Client: The target is a bacterial amidophosphoribosyltransferase: MIGSVFQLFYPKVCFACGKPLSKNFEHICLQCRHSLPRTEAYDRKENPIQKMFWGRLPLERATSFLQFQKSGKVQRLIHHFKYKGVKEIGYTLGQMAAFELKEKGFFEGIDSIVPIPIHKLKLKKRGYNQSYFIAEGISDAIQIKIDLELITKEIHTESQTKKSRFKRWQNVDSSFKLNMERIPEYRGKHILLVDDVLTTGSTLEACGSQLLQIPGVKLSLLTMAVAEG

The starting binder is: MFKKAIKLAKELKYESGELAEILFDIERYLSYIQNENGEVTEEDLEEAFEYFKDDLKEVGDFSEEEAKEIIKELIQ

Here is the predicted structure of the unmutated complex.
Amino acid sequence: MIGSVFQLFYPKVCFACGKPLSKNFEHICLQCRHSLPRTEAYDRKENPIQKMFWGRLPLERATSFLQFQKSGKVQRLIHHFKYKGVKEIGYTLGQMAAFELKEKGFFEGIDSIVPIPIHKLKLKKRGYNQSYFIAEGISDAIQIKIDLELITKEIHTESQTKKSRFKRWQNVDSSFKLNMERIPEYRGKHILLVDDVLTTGSTLEACGSQLLQIPGVKLSLLTMAVAEG
Amino acid sequence: MFKKAIKLAKELKYESGELAEILFDIERYLSYIQNENGEVTEEDLEEAFEYFKDDLKEVGDFSEEEAKEIIKELIQ
Repeated sequence: MIGSVFQLFYPKVCFACGKPLSKNFEHICLQCRHSLPRTEAYDRKENPIQKMFWGRLPLERATSFLQFQKSGKVQRLIHHFKYKGVKEIGYTLGQMAAFELKEKGFFEGIDSIVPIPIHKLKLKKRGYNQSYFIAEGISDAIQIKIDLELITKEIHTESQTKKSRFKRWQNVDSSFKLNMERIPEYRGKHILLVDDVLTTGSTLEACGSQLLQIPGVKLSLLTMAVAEG
Repeated sequence: MFKKAIKLAKELKYESGELAEILFDIERYLSYIQNENGEVTEEDLEEAFEYFKDDLKEVGDFSEEEAKEIIKELIQ
């Protein structure tokens, strides 16, 4: 009884600023939802997120929602989402990004959402793919399906483990594998690739390069934050 | 300190690649802890190691001992 009463009077707090949450908002308070620093990359004449992939990965559209480096609040949100198991932050950020970008036509023509896969061993250990919760938030907001099976990230094979350390570090030996049974469904389709934090773009490039082997496939990209080096 | 790990970490952060992304992620993890707490303790380093060791093994082929060295050297 006392433990239950104590929890009822112990307010939930915003993971960005630490202030008490109103009952109408979960995980991120109204003030932080408004004030978190957006990249606004999709609105800009020369989109810096798209520019990162020039010559690397052809993208129809690309953006990142928040600026990681400009706010300790964004950093705190991402830290709790990635490392402290608060997967609902990813859902919330996905919904926020989706509603804002929908107004700008970002999702027009997109047939499917594909969250960046993680290794099967890592999935079993963690129990979930963090990018899936972001994708779920986007999907619920814009009613576009999620595909978790089109592409997977495989554990290194015995032949791959015998390769030099240098080749593995260069990311020239992609572990992303297309699900051949799903390929006919995706010919000529437009896929939205989703991830949590954009850093160098190398993982997204590796995954996207595999997807682009599907005849006529177009890619767009959305991440929740960009952390420029 | 293992000077190879320091040199490797710095060189790989200047090159594109999945390993470089992991190294940047570790650095940002540790920087967050430093900014929030004013220091990075041995407990923080152990938590980082447990979080990133599988990535460092799978992508970079680093042993657990090498992974600990890399994480320690990425704190600045």

Consultant: All structures and binding effects discussed here are predicted, not measured.

Client: What happens with p.Glu18Phe and p.Ser31Asp in the binder?

Consultant: This variant ranks better and becomes the template, the design that further substitutions build on. Both sites are on helix 2. Glu18 forms a salt bridge with target Lys153, whereas Phe18 lies against target Val172, Asp173, Ser202, Thr203 and Ala206. Ser31 has no lasting partner, while Asp31 pairs with target Lys70 and hydrogen-bonds to Gln75. Either ring burial or the new polar contacts could explain the gain.

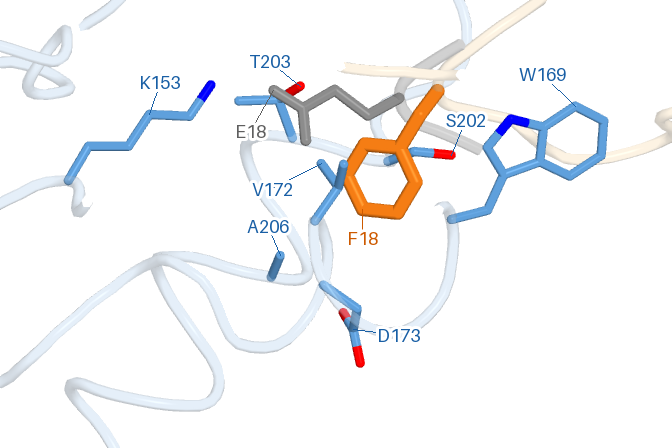
The p.Glu18Phe site, with the old side chain gray, the new one orange, and target residues including Lys153, Val172 and Ala206 blue. Only one of the repeated predictions is pictured each time, with dashes for its possible hydrogen bonds; the discussion ignores those that don't recur across predictions.

Client: What about p.Glu58Asp with p.Val59Ala, on helix 3?

Consultant: The pair is expected to hurt, so the template stays. Glu58 hydrogen-bonds to target His119 and pairs with Lys153. Aspartate keeps the charge but loses both links, probably because it is shorter. Binder position 59 only grazes the target with either side chain.

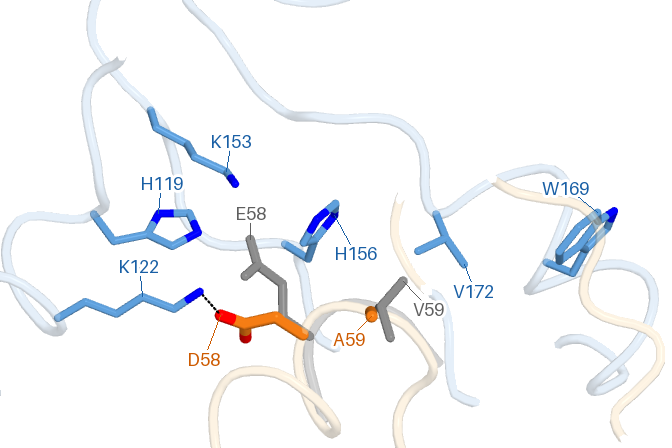
The p.Glu58Asp and p.Val59Ala sites beside target His119, Lys153 and Val172.

Client: And p.Phe18Tyr with p.Tyr51Ala?

Consultant: That scores far below the template, with no reliable placement on the target. Alanine removes the helix 3 ring that rests against target Tyr83 and Arg126, while Tyr18 adds a hydroxyl to a packed site. Either could be responsible.

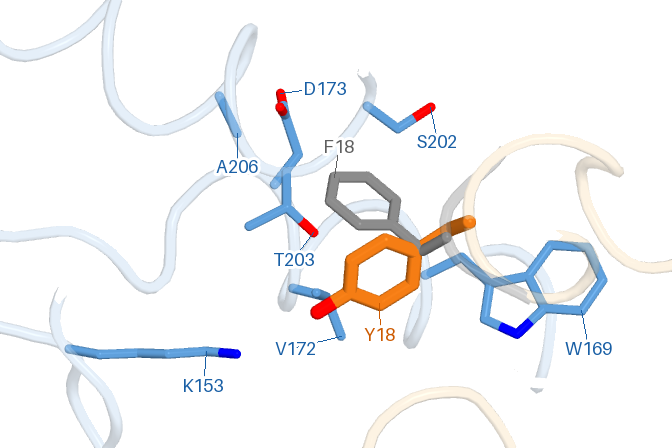
The p.Phe18Tyr substitution laid onto the template's pose, near target Asp173, Ser202 and Ala206.

Client: How do p.Tyr14Lys, p.Asp31Asn and p.Tyr51Trp fare?

Consultant: They rank far worse, and the binding geometry is uncertain. Lys14 puts a positive charge where the binder's loop tyrosine meets target Arg165, Asn31 lacks the charge that pairs with target Lys70, and Trp51 enlarges an interface ring. Their effects cannot be separated here.

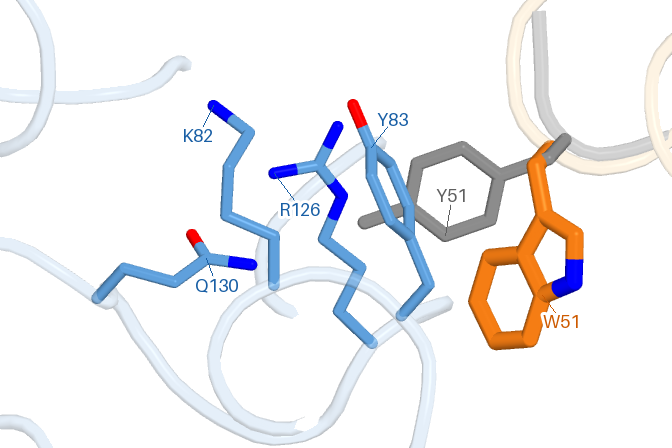
The p.Tyr51Trp substitution overlaid on the template's pose, with target Lys82, Tyr83 and Arg126.

Client: What do p.Phe2Ala and p.Phe24Val do?

Consultant: Predicted affinity is much lower, and no dependable complex emerges. In the template, Phe2 near the binder's N-terminus covers target Phe68 and Lys70, and Phe24 on helix 2 covers target Thr199 and Thr200. Shrinking both rings plausibly removes too much packing.

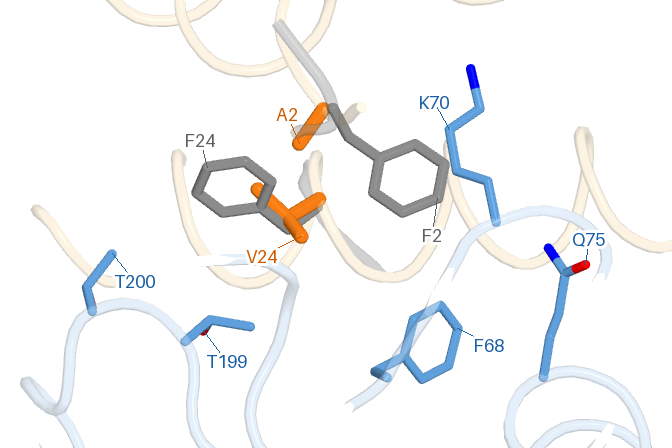
The p.Phe2Ala and p.Phe24Val substitutions placed on the template's pose, by target Phe68, Lys70, Thr199 and Thr200.

Client: How about p.Tyr32Phe with p.Glu58Asp?

Consultant: They are predicted to impair binding greatly. On helix 2, Phe32 keeps the tyrosine's contacts with target Gln75, Arg76 and His79. Asp58 again gives up target His119 and Lys153, and binder Tyr51 loses its bond to the target Lys82 backbone. These changes do not clearly explain so large a drop.

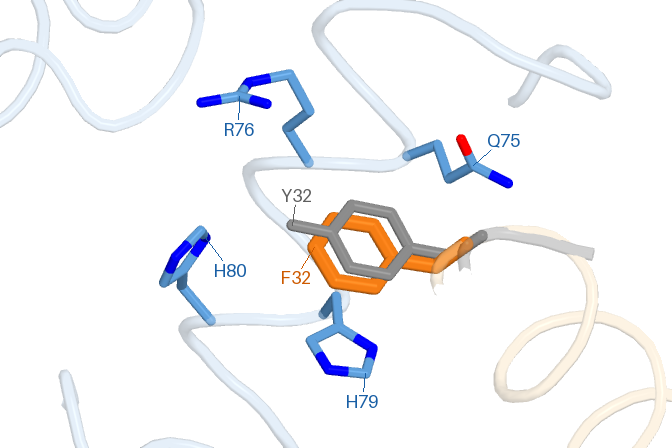
The p.Tyr32Phe site among target Gln75, Arg76, His79 and His80.

Client: What comes of p.Arg28Met with p.Tyr51Trp?

Consultant: Predicted affinity is higher, and both enter the template. Met28 on helix 2 keeps arginine's contact with target Phe68 while removing a positive charge near a basic surface. Trp51 gives up tyrosine's hydrogen bonds but spreads across target Tyr83, Lys125 and Arg126; long basic side chains offer a broad ring useful surface. Neither substitution is isolated, but Trp51 is evidently tolerable here, which casts suspicion on Lys14 or Asn31 in its earlier variant.

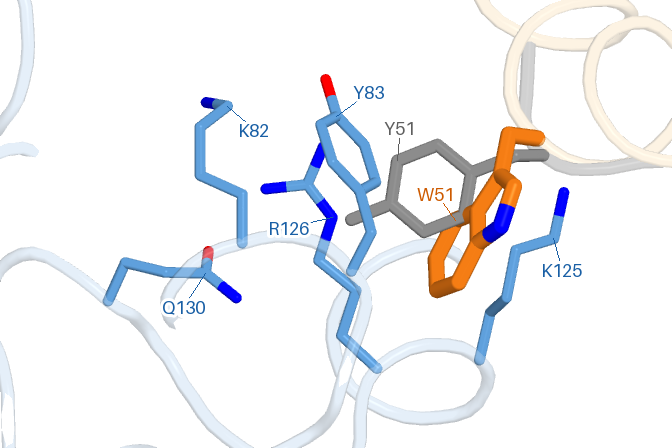
The p.Tyr51Trp site with target Tyr83, Lys125 and Arg126.

Client: And p.Glu21Gln with p.Asp61Pro?

Consultant: This variant ranks worse. Glu21 on helix 2 hydrogen-bonds to target Thr200 and Thr203 and to the backbone from Gly201 to Thr203, an arrangement suited to a carboxylate. Gln21 keeps only the threonine bonds. In the binder's loop, Pro61 loses contact with target Arg168, and nearby binder Gly60 and Glu66 let go of target Arg165. Either site may carry the cost.

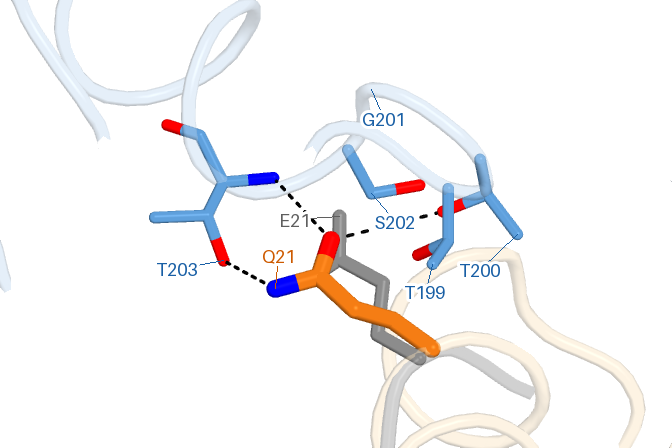
The p.Glu21Gln site against the target stretch from Thr199 to Thr203.

Client: What about p.Tyr14Gln, p.Tyr29Phe and p.Asn35Asp?

Consultant: They score level with the template and are not kept. Gln14 loses the tyrosine's contacts with target Arg165 and Trp169. On helix 2, Phe29 still meets target His79 and Tyr83, and Asp35 still bonds to target Ser71 and Gln75. The binder's Tyr14 ring and Tyr29 hydroxyl look dispensable, unless opposing effects cancel.

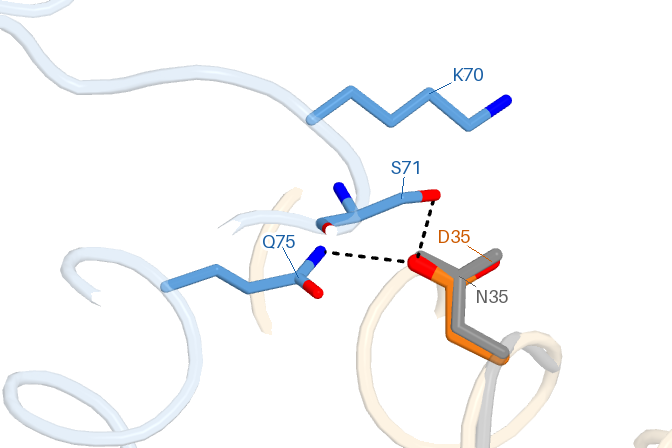
The p.Asn35Asp site next to target Lys70, Ser71 and Gln75.

Client: How do p.Glu15Asp and p.Asp55Pro compare?

Consultant: Predicted affinity is essentially unchanged, so the template stays. Binder loop position 15 has no regular partner either way. Pro55 removes a salt bridge to target Lys122 and could strain helix 3, yet no net penalty appears. A new contact between binder Met1 and target Glu228 might compensate.

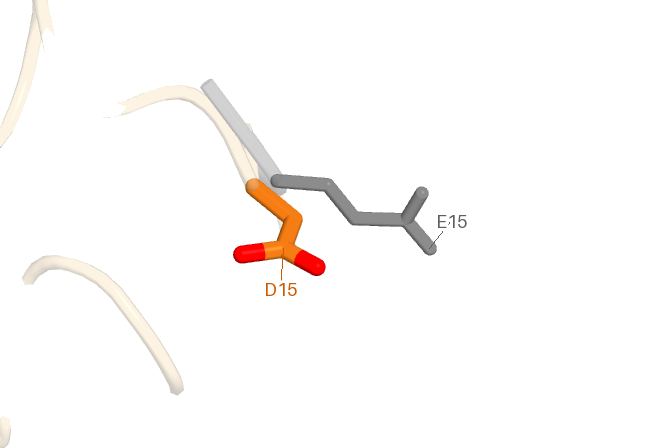
The p.Glu15Asp site, with no target residue close enough to draw.

Client: What happens with p.Phe2Met, p.Leu8Val and p.Ala20Leu?

Consultant: They are predicted to improve binding, and all three join the template. Leu20 on helix 2 settles against target Thr200, which alanine hardly reaches. Met2 gives up the contacts with target Phe68 and Lys70, while binder Phe24 gains target Phe68 and Ala227, and binder Asp25 pairs with target Lys82. Position 8 on helix 1 makes no persistent target contact. The gain may come from the leucine or from this wider repacking.

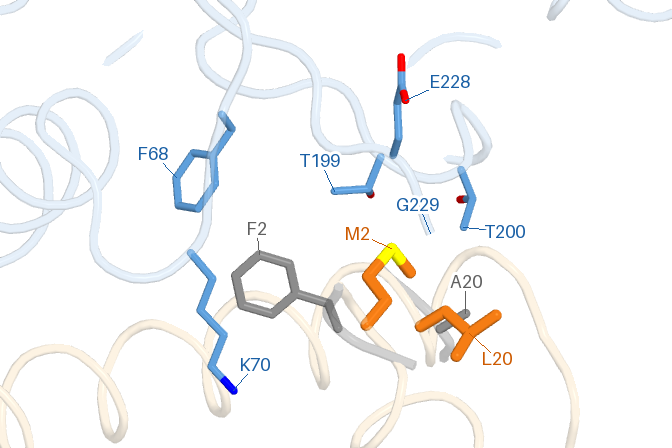
The p.Phe2Met and p.Ala20Leu sites with target Phe68, Lys70, Thr199 and Thr200.

Client: And the reversions p.Phe18Glu and p.Trp51Tyr?

Consultant: Together they score below the template. Glu18 only brushes target Ser202, Thr203 and Ala206, which phenylalanine covers. Tyr51 keeps target Tyr83 and bonds to its backbone, but loses Lys125 and Arg126. This suggests that broad ring contact matters at one or both sites.

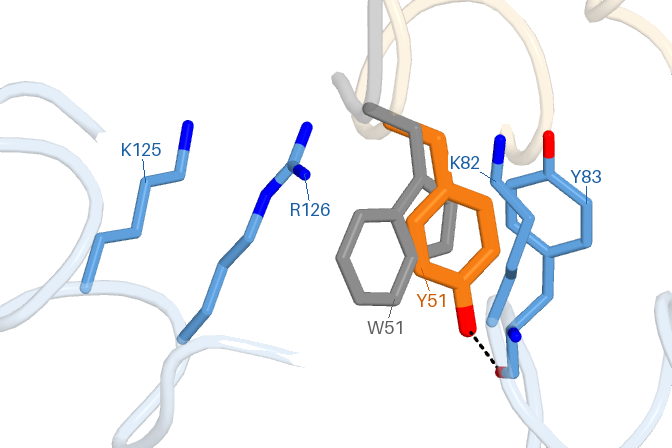
The p.Trp51Tyr site beside target Tyr83, Lys125 and Arg126.

Client: What about p.Glu21His with p.Tyr29Phe?

Consultant: The variant ranks about the same and is not adopted. His21 replaces glutamate's network at target Thr200, Ser202 and Thr203 with hydrogen bonding to Thr199, so a negative charge seems optional here. Phe29 again preserves the contacts with target His79 and Tyr83.

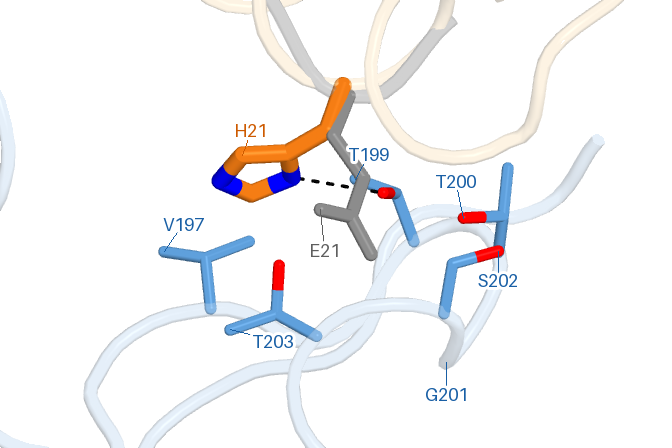
The p.Glu21His site near target Thr199, Thr200, Ser202 and Thr203.

Client: How do p.Tyr14Phe, p.Gly17Tyr and p.Glu21Tyr fare?

Consultant: They are expected to hurt badly, and the binder shifts on the target. Phe14 gains target Trp169. Tyr17 on helix 2 occupies target Asp173, Ser202 and Ala206, while binder Phe18 loses Ser202 and Thr203. Tyr21 makes none of glutamate's hydrogen bonds. Crowding by the added rings is a likely cause.

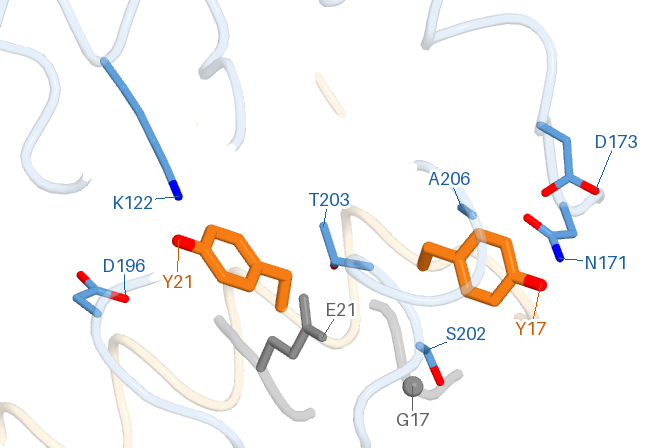
The p.Glu21Tyr and p.Gly17Tyr sites with target Asp173, Ser202, Thr203 and Ala206.

Client: What do p.Met28Leu, p.Asp31Glu and p.Tyr32Ser do?

Consultant: Predicted affinity is lower. Leu28 still meets target Phe68, and Glu31 forms a salt bridge with target Lys70 but loses the bond to Ser71. Ser32 bonds to target Gln75 and keeps His79, yet gives up the tyrosine's contacts with Arg76 and His80. Losing that ring is a plausible, unisolated cause.

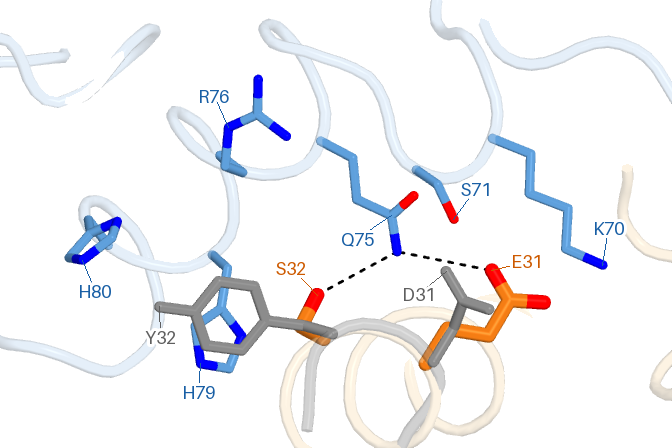
The p.Tyr32Ser and p.Asp31Glu sites facing target Lys70, Ser71, Gln75, Arg76 and His80.

Client: And p.Tyr14Gln, p.Phe18His and p.Tyr29Met?

Consultant: That combination ranks worse. Of phenylalanine's target patch, the smaller, more polar His18 retains only Ser202. Met29 holds target Tyr83 but loses His79. Binder position 14 has little contact before or after, so reduced packing at the other sites is the likelier explanation.

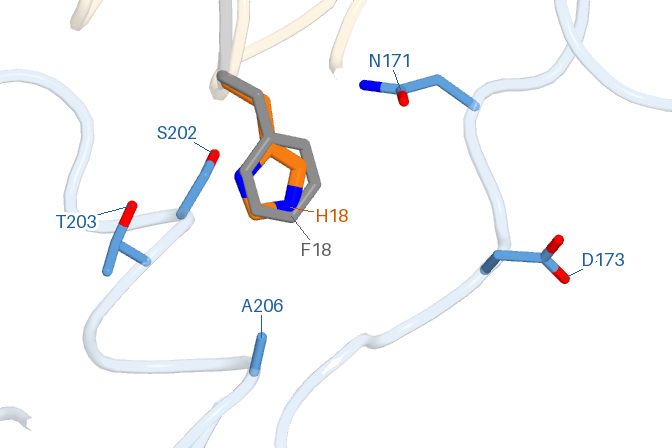
The p.Phe18His site with target Asp173, Ser202, Thr203 and Ala206.

Client: What comes of p.Met28Arg with p.Tyr32Leu?

Consultant: It scores far below the template and cannot be placed with confidence. Arg28 restores a positive charge where methionine meets target Phe68 and Lys70. Leu32 lacks the ring and hydroxyl with which tyrosine engages target Arg76, His79 and His80. Earlier templates accommodate Arg28, so Leu32 or the combination is more suspect.

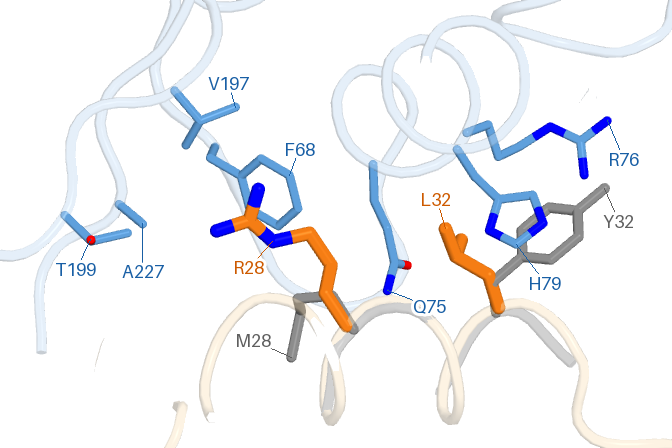
The p.Tyr32Leu and p.Met28Arg substitutions laid onto the template's pose, near target Phe68, Arg76 and His79.

Client: How about p.Met2Ala, p.Phe18Tyr and p.Asp31Glu?

Consultant: They are predicted to impair binding. Tyr18 keeps phenylalanine's contacts and adds a hydrogen bond to target Asp173, so its contacts do not explain the decline. The longer Glu31 loses aspartate's bonds to target Ser71 and Gln75. Ala2 has no stable partner, and binder Met1 and Phe24 both leave target Phe68. Those losses may account for the result.

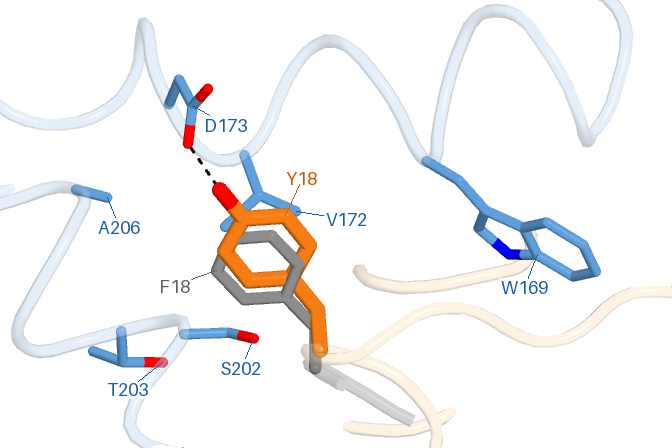
The p.Phe18Tyr site beside target Val172, Asp173, Ser202 and Ala206.

Client: Which design is best overall?

Consultant: The template carrying p.Phe2Met, p.Leu8Val, p.Glu18Phe, p.Ala20Leu, p.Arg28Met, p.Ser31Asp and p.Tyr51Trp, which ranks far better than the start and has a confidently predicted interface. Its sequence is: MMKKAIKVAKELKYESGFLLEILFDIEMYLDYIQNENGEVTEEDLEEAFEWFKDDLKEVGDFSEEEAKEIIKELIQ

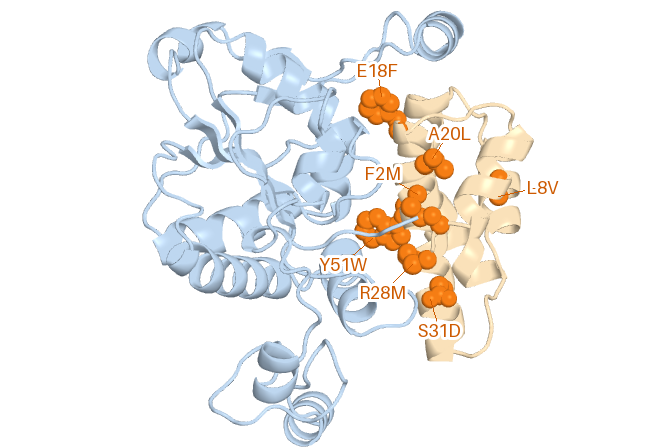
The whole final complex, with the target pale blue, the binder pale orange, and side chains that differ from the start as orange spheres.

Client: What does this target want from a binder?

Consultant: The predictions favor a helix 2 rich in aromatic and nonpolar contacts. That means Phe18 on the target patch around Ser202 and Ala206, Leu20 on target Thr200, Phe24 and Met28 by target Phe68, tyrosine or phenylalanine at 29, and Tyr32 against target Arg76, His79 and His80. On helix 3, they favor Trp51 across target Tyr83, Lys125 and Arg126.

Polar partners complete the modelled interface. Binder Asp31 suits target Ser71 and Gln75, and binder Glu21 bonds around target Thr200 and Thr203, with histidine a tolerated alternative. The binder's Asp25, Glu36, Asp54 and Glu66 pair with the target's Lys82, Arg76, Lys125 and Arg165, respectively.

The predictions disfavor variants that strip the rings from binder positions 18, 24, 32 or 51, crowd 17 and 21 with tyrosines, lengthen Asp31 or shorten Glu58. Because every variant combines substitutions, each single-position preference remains an inference.